The target is the putative nuclease HARBI1 from Acanthomorphata, possibly a single domain of it: MQDGQKSVSGPETTFTSFVVFPGHKPVRAIKEEFHRIAGFLSVIGCIDGTHIPIKAPKYNEADYVNRKSIHSINVQIICDAAHIISNVEAKWPGSVHDSRIFRESNLSYRLQRGEFDGLLLGDRGYHANLVS

The starting binder is a 66-residue minibinder: PPSMRELMRMYADTARANSEVLMRNYDMLTGKAGVVELDDLMAVLGELARDARRLRSIRRQMEALQ

Here is the predicted structure of the unmutated complex.
């Protein structure tokens, strides 16, 4: 079924999906749970995404290693009303422009195509095809 | 083969574990824990993915019993 597209761990230039939305239950069940628990209508997830600084891997001995070489990863997480993960995507190298993480994600593309509709709750006010 | 009752219990236990992993690691996953080790981040992402796959597998098994 879902094979994750990429089973290889580690950084790459496009997003890697660790959990493909909607994850373990259908979108309709997610919406119903948000309504039951919090009275929200049409909410399909809580989204949080950010640039995560990581220690640079040091497998090479280099006398001129630049101490300013900080590697990073962009991570996007979506959970349902029970805090169960419904989507996880990561991209290497990370971008310092956190505002673009969702826009570049695989989930954003699927939502723009109309595969699902509804709202994502988060600090940045993300939307799934829905204008709100 | 597990019974429906056993599958429902496994589902609930796995869902709780998934939520706990997320909440325990929330600061790291949202960039609020500062600089992290790549291996630590990848281990958490892997655990979340494993739990999600397990939940989907259990759900499919329950559907097959219906």
């Amino acid at each position: 079924m879902q094979d994750g597209q990429k089973s290889v761990s580690g950084p790459e230039t496009t997003f890697t999906s660790f959990v493909v939305f909607p994850g373990h239950k259908p979108v309709r069940a997610i919406k119903e749970e948000f309504h039951r628990i919090a009275g929200f209508l049409s909410v399909i997830g809580c989204i949080d995404g950010t640039h995560i600084p990581i220690k640079a891997p040091k497998y090479n001995e280099a006398d001129y290693v630049n101490r300013k070489s900080i590697h990073s990863i962009n991570v996007q997480i979506i959970c349902d009303a029970a805090h169960i993960i419904s989507n996880v995507e990561a991209k290497w190298p990370g971008s310092v422009h956190d505002s673009r993480i969702f826009r570049e994600s695989n989930l954003s593309y699927r939502l723009q195509r109309g595969e699902f509709d509804g709202l994502l709750l988060g600090d940045r006010g993300y939307h799934a095809n829905l204008v709100s | 083969p597990p019974s429906m009752r056993e599958l429902m219990r496994m589902y609930a236990d796995t869902a709780r574990a998934n939520s706990e992993v997320l909440m325990r690691n929330y600061d790291m996953l949202t960039g609020k824990a500062g600089v992290v080790e790549l291996d630590d981040l990848m281990a958490v992402l892997g655990e979340l993915a494993r739990d999600a796959r397990r939940l989907r597998s259990i759900r499919r098994q329950m559907e097959a019993l219906q």

The site is a largely hydrophobic surface of target strands, including F18, V19, I52, V75 and I77, bordered by loops carrying H24, K55, I84 and I85. The binder lays two helices across it, and their connecting loop runs along target P53 to K55. All structures and effects on binding described here are a model's predictions, presumably reasonable but never measured.

The first mutant combines N18Q and D39E. In helix 1, N18 rests against target I85 and hydrogen-bonds to its backbone, while D39 in helix 2 has no lasting contact. The pair is predicted to stabilize the complex and becomes the working design. Q18 keeps both interactions, binder L29 gains a backbone hydrogen bond to target T50, and binder L45 and R59 reach target V75 and H24. The longer amide may let the helices settle better, though its effect is not isolated.

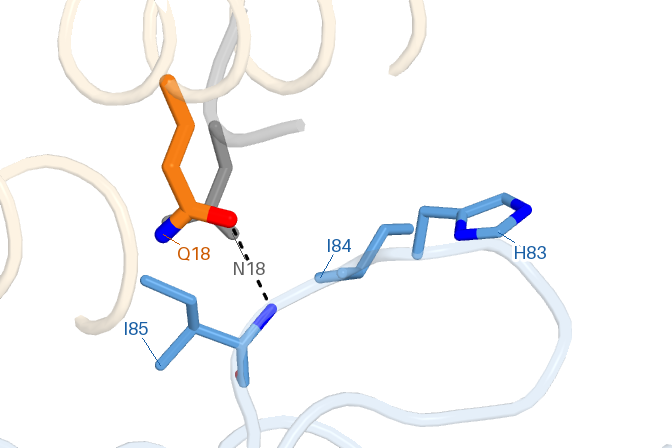
N18Q beside target H83, I84 and I85, with the old side chain in gray, the new in orange and the target in blue. Here and below, any dashes link polar atoms that lie close in one sampled model; the text goes by what most predictions agree on, which may be fewer bonds.

L22F and V35G alter a helix 1 leucine touching target I85 and a loop valine lying against target P53, I54 and K55. The model sees little difference, so the working design stays. F22 shifts to target I77 and G35 only grazes K55, but binder V36 picks up I54, perhaps compensating.

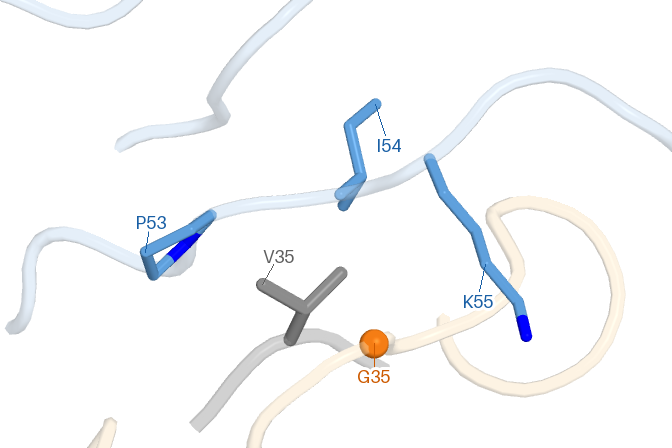
V35G with target P53, I54 and K55.

V35P replaces the same valine, alongside E39D at a position free of steady contacts. This mutant performs about equally in silico and is not kept. Proline retains target P53 and K55 but loses I54, suggesting that this particular contact is dispensable.

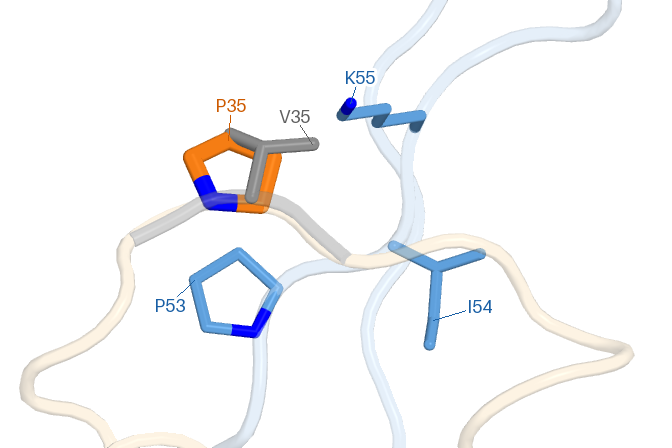
V35P with target P53, I54 and K55.

R5E and E39D change two residues that make no regular contact with the target. Predicted binding is essentially unchanged, and neither is retained. The new side chains also stay clear of the interface, which probably explains why even a charge reversal is tolerated.

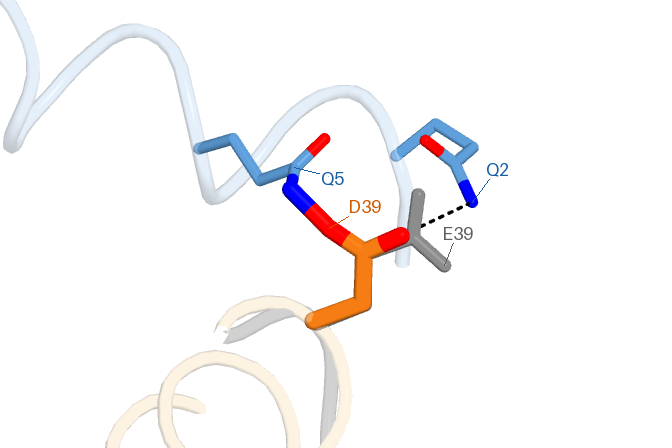
E39D with target Q2 and Q5.

Q18F replaces the amide bonded to target I85, and A49N replaces a helix 2 alanine against target F18. The mutant is far less likely to bind, by the model, and has no reliable placement. Phenylalanine cannot make the hydrogen bond, and asparagine brings a larger, polar group against an aromatic ring; either could be responsible.

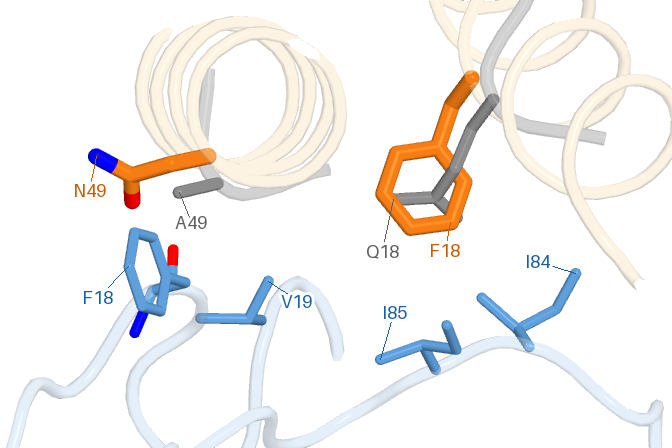
A49N and Q18F with target F18, V19, I84 and I85.

In helix 2, L41V shortens a side chain touching target I52 and I73, while A52M lengthens one touching target V19. Together they are expected neither to help nor to hurt, and are set aside. V41 keeps both partners, and M52 extends to target G23, H24 and I85, while binder L48 loses I85. Gains and losses may cancel.

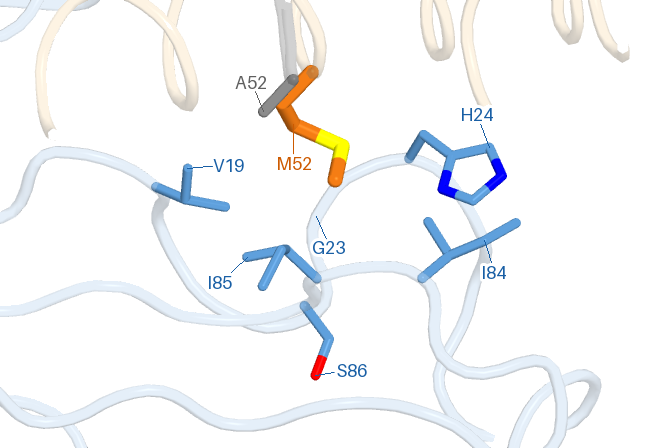
A52M with target V19, G23, H24, I84, I85 and S86.

Q18E again alters the partner of target I85, and V36Q changes the loop residue whose backbone pairs with target P53 and K55. They are predicted to destabilize the complex severely, leaving its arrangement uncertain. Glutamate has glutamine's shape but cannot donate a hydrogen bond to a backbone carbonyl, a plausible cause, although Q36 might also disturb the loop.

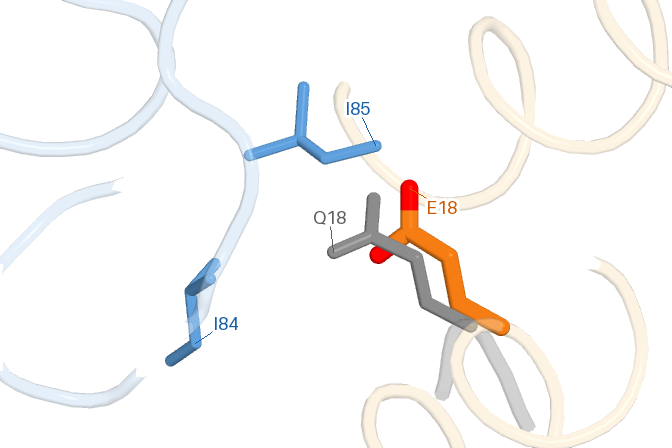
Q18E on the earlier design's pose, with target I84 and I85.

M10Q in helix 1 and E63R near the end of helix 2 affect residues with no persistent target contact. The mutant outperforms the working design in silico and replaces it. Neither new residue engages the target, so the contacts do not explain the gain.

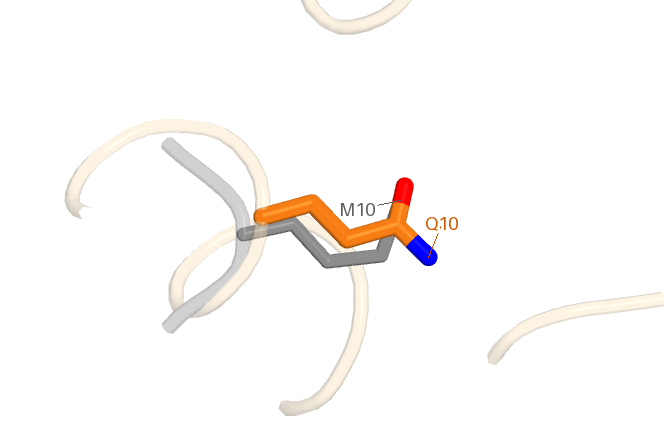
M10Q, with no target residue close enough to be drawn.

Y11L, L29V, L41R and R56K come together. Y11 hydrogen-bonds to target H24, which R56 also touches; L29 meets target T50 and I77; and L41 now sits against target I52, I73 and V75. The combination is expected to hurt greatly, and the model cannot settle on a bound structure. Placing arginine's charge among three aliphatic side chains is a likely problem, but the other substitutions may contribute.

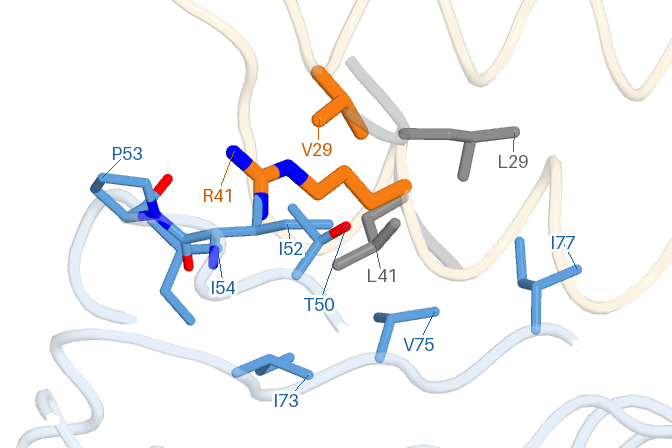
L41R and L29V on the earlier design's pose, with target T50, I52, P53, I54, I73, V75 and I77.

Another mutant carries M8E, Y11F, L48F and D51E. M8 and D51 have no steady partners, Y11 lies on target H24 and bonds to it, and L48 touches target I85. This one is more likely to bind, by the model, and all four enter the working design. F11 gives up the hydrogen bond but contacts both H24 and I84, while F48 spans I85 and V88. Broader hydrophobic packing is a reasonable explanation, since E8 and E51 remain out of contact.

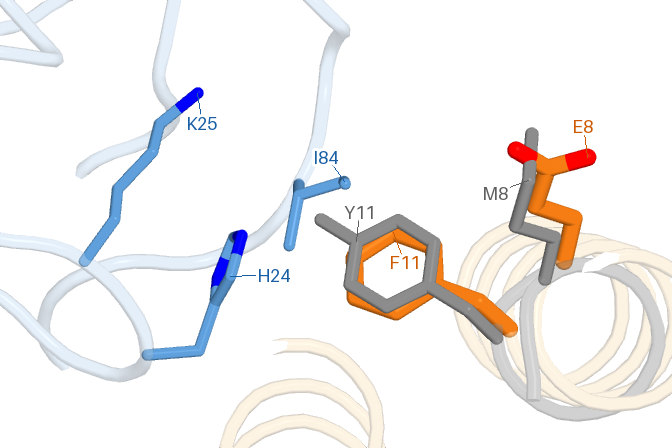
Y11F and M8E with target H24, K25 and I84.

G34W replaces a loop glycine that only brushes target P53, and L41Y replaces the leucine against target I52, I73 and V75. The mutant underperforms badly in silico, with no dependable binding mode. Tyrosine may be too bulky for that cluster, or the loop may need a backbone conformation that only glycine readily adopts.

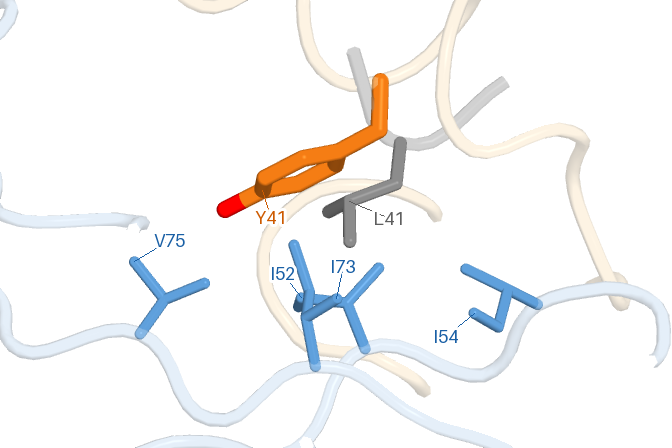
L41Y with target I52, I54, I73 and V75.

G34R changes the same glycine, while R59I replaces a helix 2 arginine lying along target H24 and K25. A large destabilization is predicted, and the binder's position is again unresolved. Two different replacements now cast suspicion on losing G34, though the short, branched isoleucine may also lack arginine's reach.

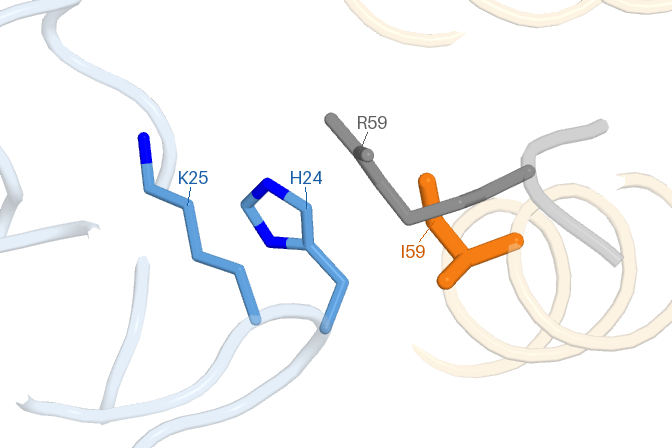
R59I with target H24 and K25.

L29V shortens the residue at target T50 and I77, and V35Y enlarges the one on target P53, I54 and K55. These are expected to hurt, though not drastically. Y35 keeps all three contacts and V29 keeps I77, but the backbone hydrogen bond to T50 passes to binder T30. The end of helix 1 may have shifted unfavorably, despite new contacts from binder V36 and R59.

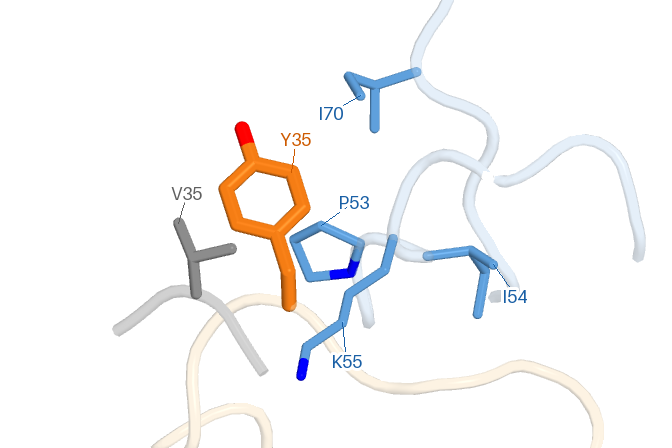
V35Y with target P53, I54, K55 and I70.

F11L and F48L remove the rings at target H24/I84 and I85/V88. They accompany T30N, at a residue whose backbone now bonds to target R124, and E37D, at the salt bridge to target K55. By the model, binding becomes much less likely. L11 loses steady contact, L48 loses V88, N30 loses the R124 bond, and D37 keeps the salt bridge without the packing. The accumulated losses probably matter, but cannot be separated.

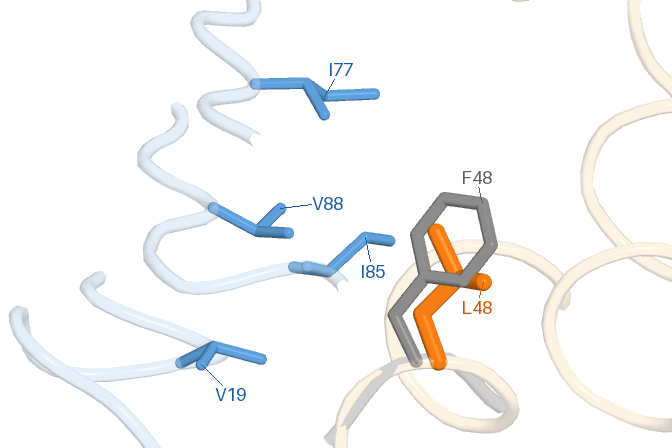
F48L with target V19, I77, I85 and V88.

L41F and R59W put aromatic rings in place of the leucine at target I52, I73 and V75 and the arginine at target H24 and K25. The pair is predicted to destabilize the complex strongly, and no credible placement emerges. As phenylalanine is nonpolar, any difficulty at position 41 is probably one of size or shape, but W59 could equally be at fault.

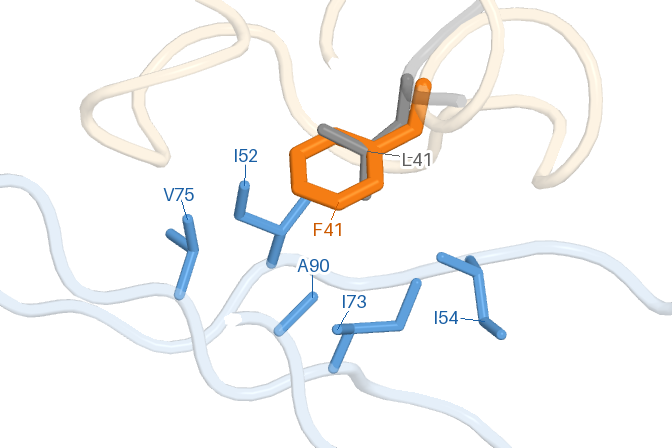
L41F with target I52, I54, I73, V75 and A90.

A15L enlarges a helix 1 alanine against target I84, and Q18E replaces the amide bonded to target I85. The result falls far behind the working design in silico. L15 and E18 keep their neighbors, but the hydrogen bond disappears, binder F11 loses I84, and binder L41 loses V75. This supports the need for a donor at position 18, although leucine may also push the helix outward.

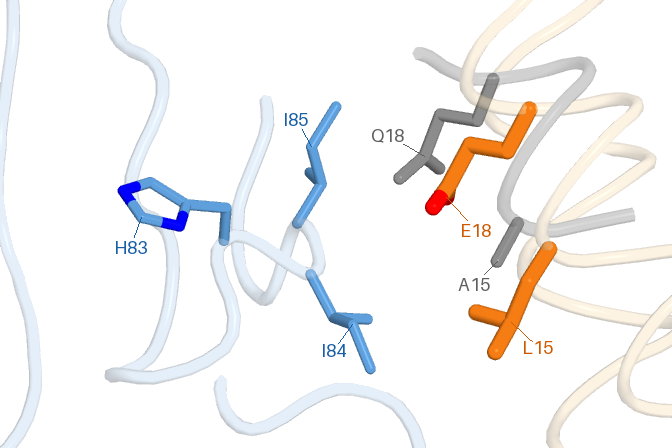
Q18E and A15L with target H83, I84 and I85.

The best design carries M8E, M10Q, Y11F, N18Q, D39E, L48F, D51E and E63R. It has a confidently modelled interface and far outperforms the starting binder in silico: PPSMRELERQFADTARAQSEVLMRNYDMLTGKAGVVELEDLMAVLGEFAREARRLRSIRRQMRALQ

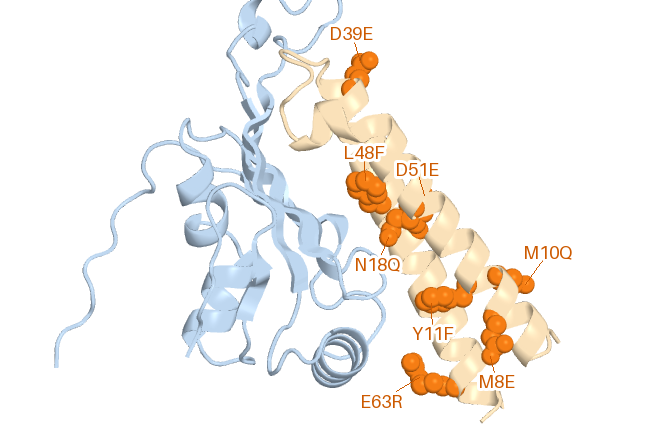
The final complex, with the target in pale blue, the binder in pale orange and side chains that differ from the start as orange spheres.

The predictions favor a binder that covers this target's hydrophobic surface with closely fitted side chains. Phenylalanines at binder positions 11 and 48 suit target H24/I84 and I85/V88, and position 18 appears to need a hydrogen-bond donor, preferably glutamine, for the I85 backbone. Position 41 favors leucine or valine against target I52 and I73, while L29 covers target I77, and L45 and a small A49 cover target F18. In the loop, the favored pattern retains G34, the V36 backbone pairing and the E37 salt bridge to target K55, with glycine, proline or valine tolerated at 35. R59 is best left along target H24 and K25.

The changes to avoid are charged or aromatic residues at 41, loss of the amide at 18, bulky replacements for G34 or R59, and possibly larger side chains at 15 and 49. Because substitutions were always combined, each of these preferences remains an inference.